# Lecture Notes: A Nanobody against an Archaeal RNase P Protein

## The target and the starting design

The target is ribonuclease P protein component 2 from Archaea, possibly one domain of it. It is a protein subunit of the enzyme that trims the leading end of precursor transfer RNAs.

Target sequence: MKHLPKHLRPRWRYLVVSLETWPGDAVDRRSFQRECWYAGQNLLGDPGSAHADLSVVRFDFENATGTAIVRVRHGRTEPARAALACIDEIDGVPVGVRVERISGTIRAATDETT

The binder is a nanobody, a single antibody domain that reaches its target mainly through three loops, CDR1, CDR2 and CDR3.

Starting design: QVQLQESGGGLVQPGGSLRLSCAASGLIDNILFMSWYRQAPGKERELVATTSSLMKKTQYADSVKGRFTISRDNAKNTVSLQMNSLKPEDTAVYYCNLTYIFGFRSRSYWGQGTQVTVSS

Co-folded model of the target and the binder:
């Protein structure tokens, strides 16, 4: 990919996400990934969700709190941020979800969390 | 580092009121939960009330609903617990608890505790 002209390279953005459940509840990566896809479909429609290509590339959850990195295609960051902000439940579990920031690389996304 | 300072405990008659306060100091962005727990002698520590930053809601133990009110002042990083209609069974050490994200890890900090005694 690096040897392609810049306008032909896939471009990604990374949403750094905080999560909460009530104490005693939990969410795993797989269920969060599915909910990202559902949220994308509900807000963006099937074509919009497919173009956004939401993918959870990192997920850590412990003590009713968590952090995730969600990859999205460049140009779809604001619709994706809106879709993720609408998530308030995963598999019957009440959750809070907030996009803290958007980064151009995974390295920048993880460095900014400290 | 995060430091928690609790205040407001004491001795009170049944039916009385107390207001607990907990101030957090240090560099604390990304606070998720601010909570009150309590532990009576010989019992496990239990959640009394909690406030969620992301869900923007509170939760109370059934035993304190309608009598206790949790409030949060984000400008001062302070959480308070107004305790009304106190009963002898509310006697416990009350602990402030703060949860936040640092890196990709959840961190939980506890105050030293403040004694609340409800006795006639």
């Amino acid at each position: 990919m690096k040897h392609l002209p810049k306008h032909l390279r896939p471009r990604w953005r990374y949403l750094v996400v905080s999560l909460e459940t009530w104490p005693g509840d939990a969410v795993d990566r797989r269920s969060f990934q599915r909910e990202c896809w559902y949220a994308g479909q509900n807000l963006l429609g099937d074509p919009g969700s497919a173009h956004a290509d939401l993918s959870v590339v990192r997920f850590d959850f412990e003590n009713a709190t968590g952090t995730a990195i969600v990859r999205v295609r460049h140009g779809r960051t604001e619709p994706a941020r809106a879709a993720l902000a609408c998530i308030d439940e995963i598999d019957g579990v009440p959750v809070g979800v907030r996009v803290e920031r958007i980064s151009g690389t995974i390295r920048a996304a993880t460095d900014e969390t400290t | 580092q995060v430091q928690l300072q609790e205040s407001g405990g004491g001795l009170v008659q049944p039916g009385g009121s107390l207001r607990l306060s907990c101030a957090a100091s240090g560099l604390i962005d990304n606070i998720l939960f601010m909570s009150w727990y309590r532990q009576a002698p010989g019992k496990e520590r239990e959640l009394v009330a909690t406030t969620s930053s992301l869900m923007k809601k509170t939760q109370y133990a059934d035993s304190v609903k309608g009598r206790f009110t949790i409030s949060r002042d984000n400008a001062k990083n302070t959480v308070s617990l107004q305790m009304n209609s106190l009963k002898p069974e509310d006697t416990a050490v009350y602990y402030c608890n703060l949860t936040y994200i640092f890196g990709f890890r959840s961190r939980s900090y506890w105050g030293q505790g403040t004694q609340v005694t409800v006795s006639s």

Residues are numbered sequentially along each chain shown, not by an antibody scheme. Computer models supply both the structures and the verdicts in these notes; nothing here is a laboratory measurement.

## The site

The site on the target is mostly the face of a set of strands. One stretch runs through Ser18, Leu19 and Glu20 into a loop with Thr21, Trp22 and Pro23. Others contribute Arg58, Asp60 and Glu62, then Thr65 to Ile69, then Gly96 to Arg98 and Glu100. Thr110 adds a helical edge. The surface is therefore mixed: greasy patches around Trp22 and Ile69, acidic Glu20, and basic Arg58 and Arg98.

In the starting model, CDR1 of the binder covers Glu20, Thr65 and the Trp22 loop with Leu32 and Phe33. CDR2 lies along Glu20, Trp22 and the strand around Arg98. CDR3 reaches Thr65 and, through Phe104, the patch around Ile69. Each round below makes one change to the working design, the best found up to that point.

## Round 1: Thr99 to Val

This change at the start of CDR3 leaves predicted binding about where it was, so the working design keeps Thr99. In the model, Thr99 rests against the target's Thr65, and Val99 makes only a light contact there. The two side chains are similar in size, and the contact is small to begin with, which probably explains why the swap matters so little.

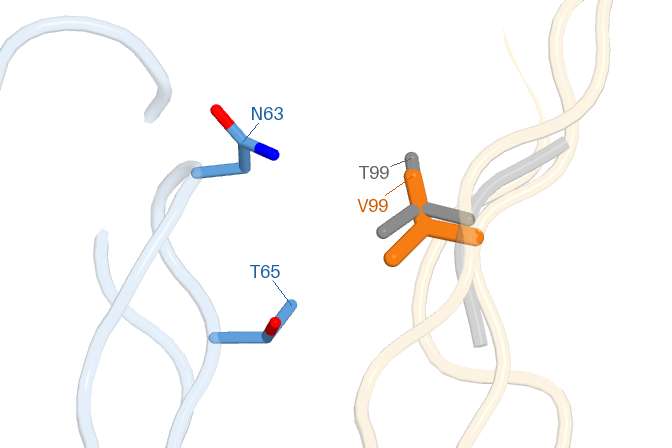
Close-up of Thr99 to Val, with the old side chain in gray, the new one in orange and the target's Asn63 and Thr65 in blue. Throughout, dashed lines are the polar contacts of just the one model drawn; the text goes by what most predictions agree on, which may be fewer bonds.

## Round 2: Leu32 to Tyr

With tyrosine at this CDR1 position, the design is less likely to bind, by the model, and Leu32 stays. Leu32 packs against the target's Glu20 and Thr65. Tyr32 keeps Thr65, loses Glu20, and gains packing on Ser18 plus hydrogen bonds to Ser18 and Glu100. Elsewhere, the binder's Phe33 picks up Thr21 and Ser106 picks up Glu62. More contacts, then, do not bring a better prediction. Perhaps the larger, more polar side chain fits this spot poorly.

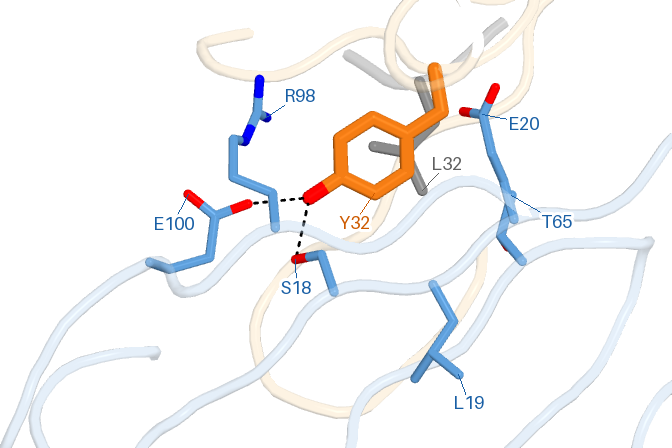
Close-up of Leu32 to Tyr, with the target's Ser18, Leu19, Glu20, Thr65, Arg98 and Glu100.

## Round 3: Leu32 to Ile

Predicted binding is much weaker with isoleucine, and the working design again keeps Leu32. The contacts do not show why: Ile32 packs against the same two target residues, Glu20 and Thr65, and the backbone of the binder's Met55 even gains a hydrogen bond to Glu20. Leucine and isoleucine are equally greasy and equal in size but branch at different points, so side-chain shape may be what counts here.

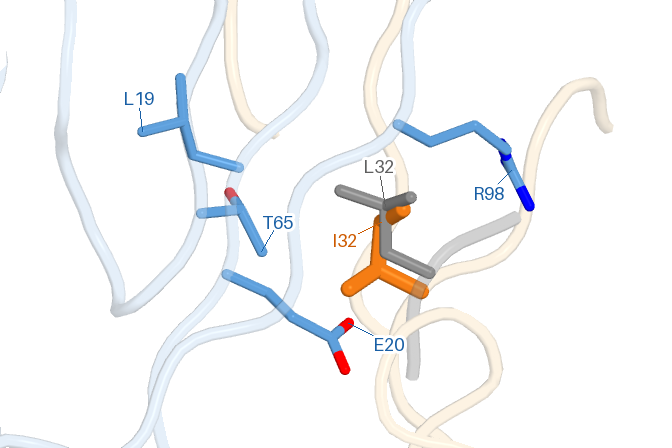
Close-up of Leu32 to Ile, with the target's Leu19, Glu20, Thr65 and Arg98.

## Round 4: Met55 to Leu

By the model, this CDR2 change makes the design far less likely to bind, and Met55 stays. Met55 lies against the target's Glu20, Thr21, Trp22 and Val95, joining the acidic residue to the greasy loop beside it. For Leu55 the model settles on no trustworthy placement, so there are no new contacts to compare. The size of the drop is clear; its cause is not.

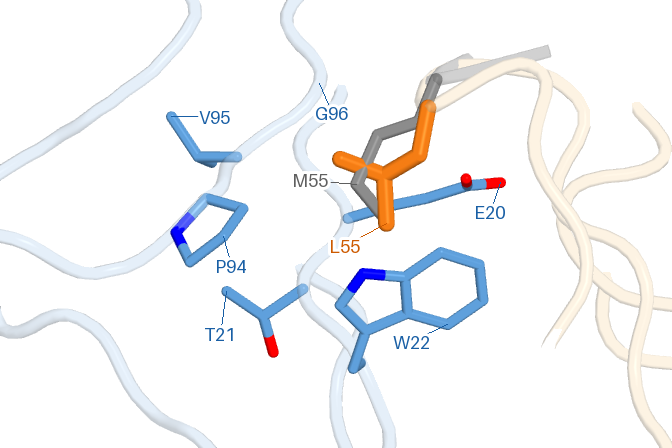
Close-up of Met55 to Leu, with the target's Glu20, Thr21, Trp22, Pro94, Val95 and Gly96.

## Round 5: Ser106 to Gly

Glycine at this CDR3 position gives weaker predicted binding, so Ser106 remains. Ser106 hydrogen-bonds to the target's Thr65, while Gly106 only grazes that residue. Glycine has no side chain with which to replace the bond, and its loss is a likely reason for the decline.

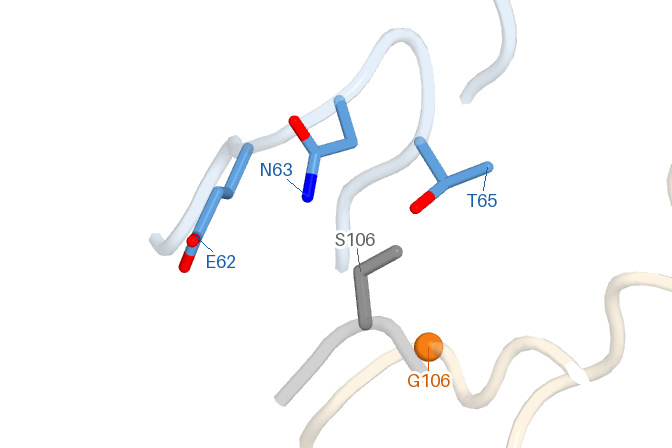
Close-up of Ser106 to Gly, with the target's Glu62, Asn63 and Thr65.

## Round 6: Phe104 to His

The histidine version is less likely to bind, by the model, and the working design holds on to Phe104. This CDR3 residue spreads over the target's Arg58, Asp60, Thr67, Ala68, Ile69 and Thr110. His104 packs only on Arg58, with a hydrogen bond to it, and its backbone bonds to Thr67. A polar ring has replaced a greasy one, and the lost cover over Ala68 and Ile69 probably costs more than the new bonds return.

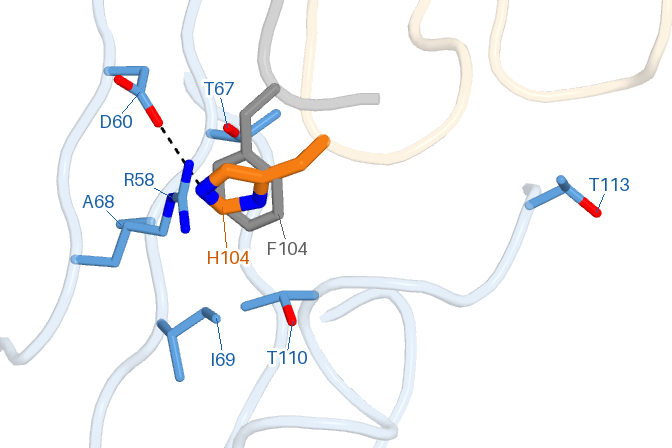
Close-up of Phe104 to His, with the target's Arg58, Asp60, Thr67, Ala68, Ile69, Thr110 and Thr113.

## Round 7: Arg107 to Leu

Predicted binding is stronger with this change near the end of CDR3, and Leu107 enters the working design. Neither Arg107 nor Leu107 holds a steady contact with the target, so the interface itself offers no explanation. What certainly changes is that a positive charge disappears and a greasy side chain takes its place, but how that helps remains open.

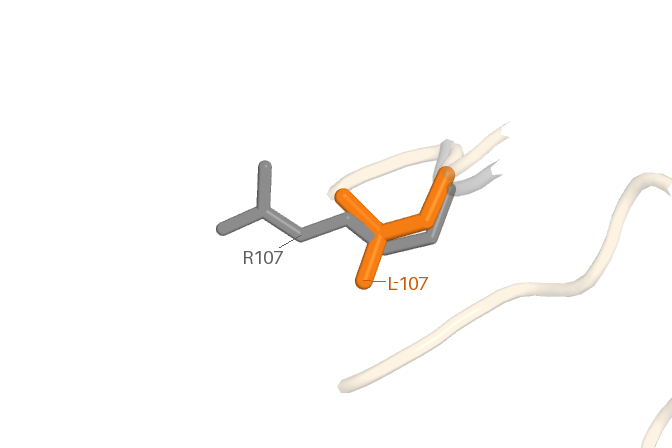
Close-up of Arg107 to Leu, where no target residue is close enough to be drawn.

## Round 8: Ser53 to Asn

Asparagine at this CDR2 position makes no real difference to predicted binding, so Ser53 stays. The one contact here is a hydrogen bond from the binder's backbone to the target's Glu20, and it is present in both models. Because the backbone makes it, the bond can survive a change of side chain, which fits the flat result.

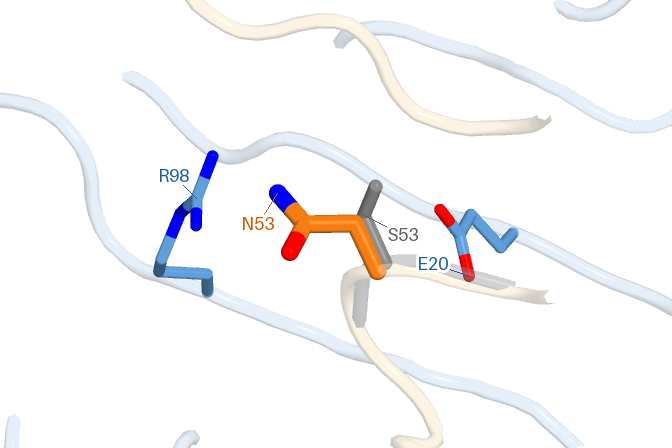
Close-up of Ser53 to Asn, with the target's Glu20 and Arg98.

## Round 9: Phe33 to Trp

With tryptophan here in CDR1, the design is far less likely to bind, by the model, and Phe33 is kept. Phe33 packs against the target's Glu20, Trp22, Pro23, Ala64 and Thr65. Trp33 holds most of these, trading Thr65 for Thr21, and the binder's Ile101 gains a contact with Thr67. The contact list barely shrinks, so it does not account for so large a drop. The extra bulk of tryptophan may be hard to accommodate.

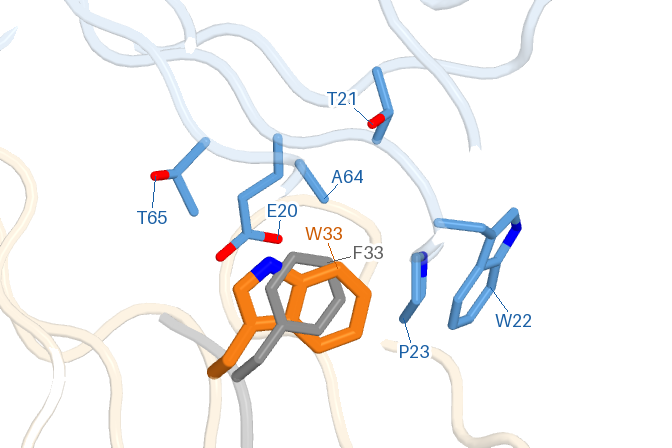
Close-up of Phe33 to Trp, with the target's Glu20, Thr21, Trp22, Pro23, Ala64 and Thr65.

## Round 10: Ser53 to Glu

Glutamate at position 53 makes the design more likely to bind, by the model, and Glu53 joins Leu107 in the working design. The backbone bond to the target's Glu20 persists, and the new side chain forms a salt bridge with Arg98. The binder's framework residue Leu47 loses its touch on Pro23. Pairing a negative charge with the target's positive one is the probable gain, and it fits Round 8, where uncharged asparagine changed nothing.

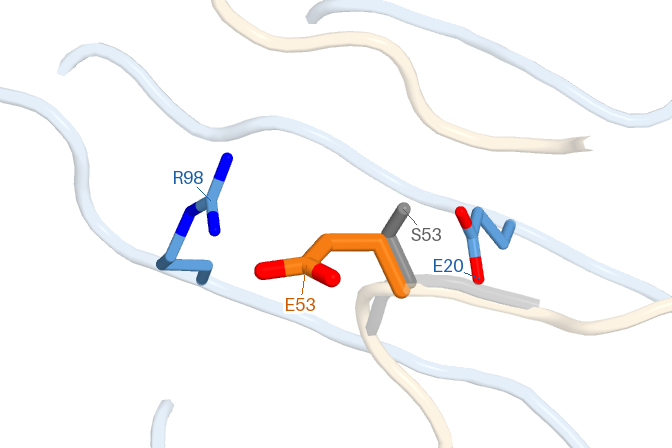
Close-up of Ser53 to Glu, with the target's Glu20 and Arg98.

## Round 11: Leu54 to Val

Shortening this CDR2 side chain leaves predicted binding much weaker, so Leu54 stays. Leu54 packs on the target's Ser18, Leu19, Glu20, Gly96 and Arg98, and its backbone hydrogen-bonds to Glu20. Val54 keeps Glu20, Gly96 and Arg98 and adds Val97, but loses Ser18, Leu19 and the backbone bond. Nearby, Leu47 gains Pro23 while Met55 loses Pro94. Valine is the smaller residue, and it probably reaches too little of the strand.

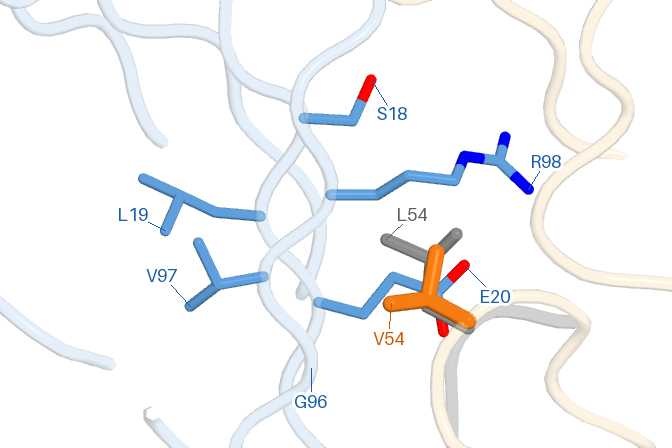
Close-up of Leu54 to Val, with the target's Ser18, Leu19, Glu20, Gly96, Val97 and Arg98.

## Round 12: Phe104 to Met

Methionine in place of Phe104 gives roughly equal predicted binding, and the phenylalanine is retained. In the working design, Phe104 now covers the target's Arg58, Thr67, Ile69 and Thr110. Met104 covers all of these and Ala68 too, with a backbone hydrogen bond to Thr67. Three other binder residues gain contacts: Leu47 with Pro23, Ile101 with Thr67, and Phe102 with Glu112. Methionine is also large and greasy, which may be why it serves as well as the aromatic ring.

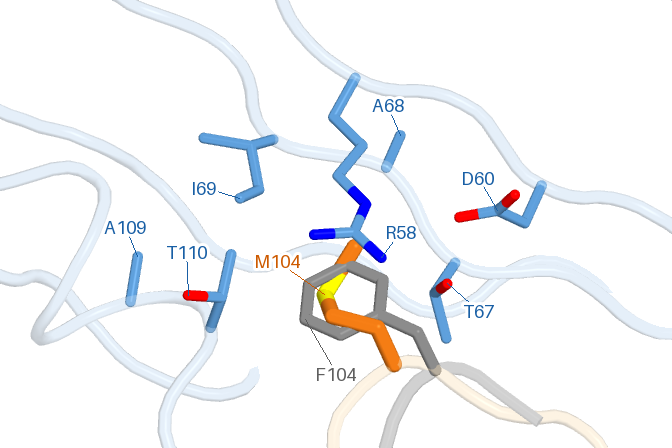
Close-up of Phe104 to Met, with the target's Arg58, Asp60, Thr67, Ala68, Ile69, Ala109 and Thr110.

## Round 13: Phe104 to Leu

Leucine at the same position also leaves predicted binding essentially unchanged, so Phe104 stays. Leu104 packs on the target's Ile69 and Thr110 and bonds to Thr67 through its backbone, but gives up Arg58. The binder's Ile101 now touches Thr67. Set beside the histidine of Round 6, this suggests that a greasy side chain matters more here than an aromatic one.

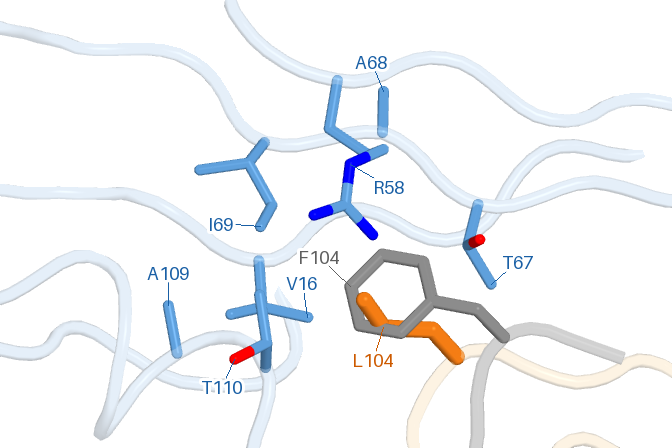
Close-up of Phe104 to Leu, with the target's Val16, Arg58, Thr67, Ala68, Ile69, Ala109 and Thr110.

## Round 14: Gly103 to Asn

This CDR3 change has little effect on predicted binding, and Gly103 remains. Gly103 only brushes the target's Thr67, and Asn103 only brushes Glu112, while the binder's Leu47 gains Pro23. With so little contact before or after, a flat result is unsurprising.

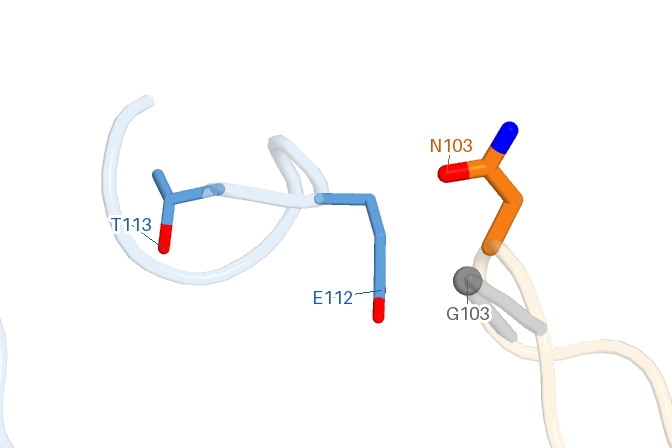
Close-up of Gly103 to Asn, with the target's Glu112 and Thr113.

## Round 15: Phe33 to Asn

Asparagine at position 33 gives stronger predicted binding, and the working design now carries Asn33, Glu53 and Leu107. Phe33's broad packing on the target shrinks to Pro23 alone, with Trp22, Ala64 and Thr65 given up. In return, Asn33 hydrogen-bonds to Glu20 through both its side chain and its backbone. Other binder residues gain as well: Asn30 bonds to Arg98, Leu47 reaches Pro23, and Thr99 reaches Asn63. A small polar side chain probably suits acidic Glu20 better than a greasy ring does.

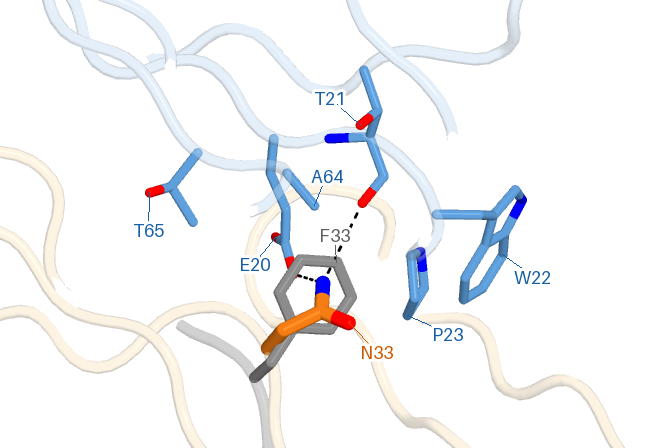
Close-up of Phe33 to Asn, with the target's Glu20, Thr21, Trp22, Pro23, Ala64 and Thr65.

## Round 16: Phe104 to Leu

Made again, now beside Asn33, this change still yields about the same predicted binding, and Phe104 is kept. Phe104 packs on the target's Arg58, Thr67, Ala68 and Ile69. Leu104 packs on Ile69 and Thr110, with its backbone bonded to Thr67. The binder's Ser106 also loses its hydrogen bond to Thr65, yet the prediction holds steady, which tempers the lesson of Round 5.

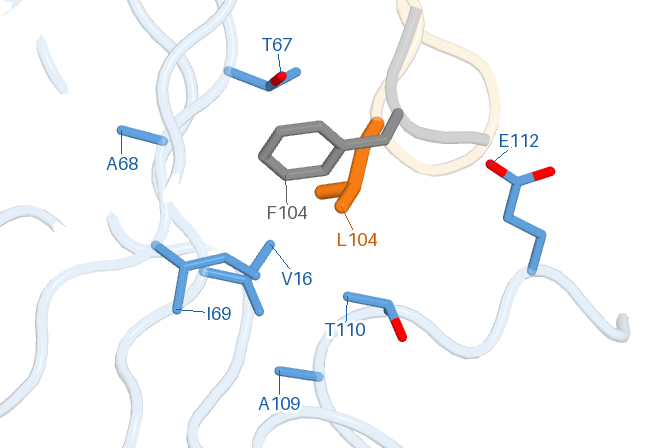
Close-up of Phe104 to Leu in the later working design, with the target's Val16, Thr67, Ala68, Ile69, Ala109, Thr110 and Glu112.

## Round 17: Tyr100 to Arg

Arginine at this CDR3 position hardly moves predicted binding, so Tyr100 stays. Both side chains do no more than skim the target's Thr65. In this model the Glu53 salt bridge to Arg98 is missing, as is Thr99's contact with Asn63. That the prediction holds anyway is a caution against leaning too heavily on any single modelled contact.

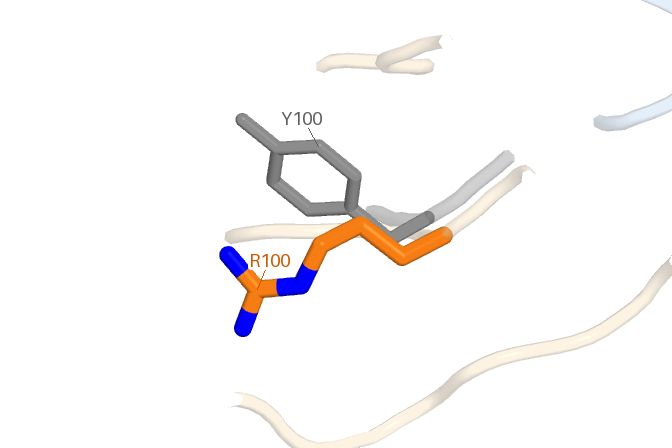
Close-up of Tyr100 to Arg, where no target residue is close enough to be drawn.

## Round 18: Leu107 to Thr

Threonine in place of Leu107 makes the design neither clearly more nor clearly less likely to bind, by the model, and Leu107 is kept. Leu107 lightly touches the target's Asn63 and Thr65; Thr107 has no steady contact, and the Glu53 salt bridge is again absent. Since both residues are uncharged, the benefit seen in Round 7 may owe more to losing arginine than to gaining leucine.

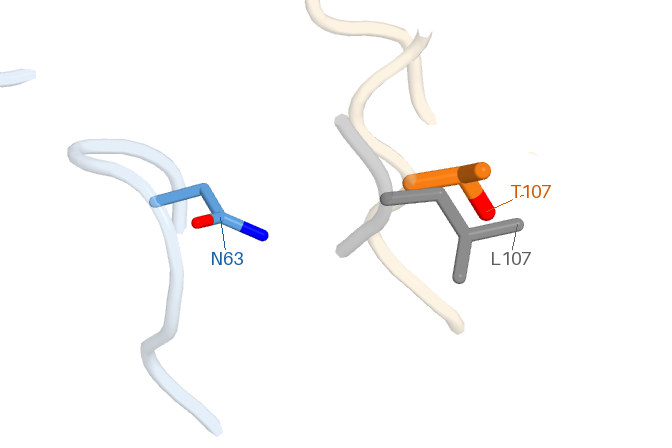
Close-up of Leu107 to Thr, with the target's Asn63.

## The final design

The best design overall is the working design from Round 15. It differs from the start by Phe33 to Asn, Ser53 to Glu and Arg107 to Leu, and its predicted binding is far stronger than the start's.

Final design: QVQLQESGGGLVQPGGSLRLSCAASGLIDNILNMSWYRQAPGKERELVATTSELMKKTQYADSVKGRFTISRDNAKNTVSLQMNSLKPEDTAVYYCNLTYIFGFRSLSYWGQGTQVTVSS

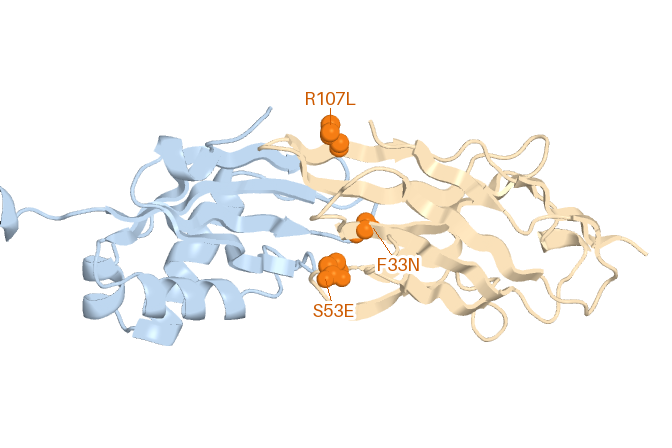
The whole final complex, with the target in pale blue, the binder in pale orange and the side chains that differ from the start as orange spheres.

## What the predictions favor in a binder for this target

The predictions favor a binder whose CDR1 and CDR2 engage the target's Glu20 and the strand beside it closely. Position 54 calls for leucine, since the shorter valine costs a great deal. Position 32 also favors leucine, with both tyrosine and isoleucine predicted to be worse. Met55 is best left alone, although only one replacement was tried and its model was unreliable.

Position 33 favors a small polar residue that can hydrogen-bond to Glu20, and bulky tryptophan is the change to avoid. Position 53 favors a negative charge facing the target's Arg98; asparagine is merely neutral there. That salt bridge comes and goes between models, so its own share of the benefit is uncertain.

In CDR3, position 104 needs a greasy side chain over the patch around Ile69. Phenylalanine, methionine and leucine all serve, while histidine does not. Ser106 is worth keeping for its bond to Thr65, though one model loses that bond at no predicted cost. At position 107 an uncharged residue looks better than arginine, for reasons the contacts do not reveal. Positions 99, 100 and 103 tolerate the single changes tried and are unlikely places for large gains.

Around the target's Trp22, the binder's Thr50, Ser52, Lys57 and Gln59 make steady modelled contacts, but none of them was ever changed, so their importance is untested. The broader lesson is that fit and matched chemistry count for more in these predictions than the number of contacts.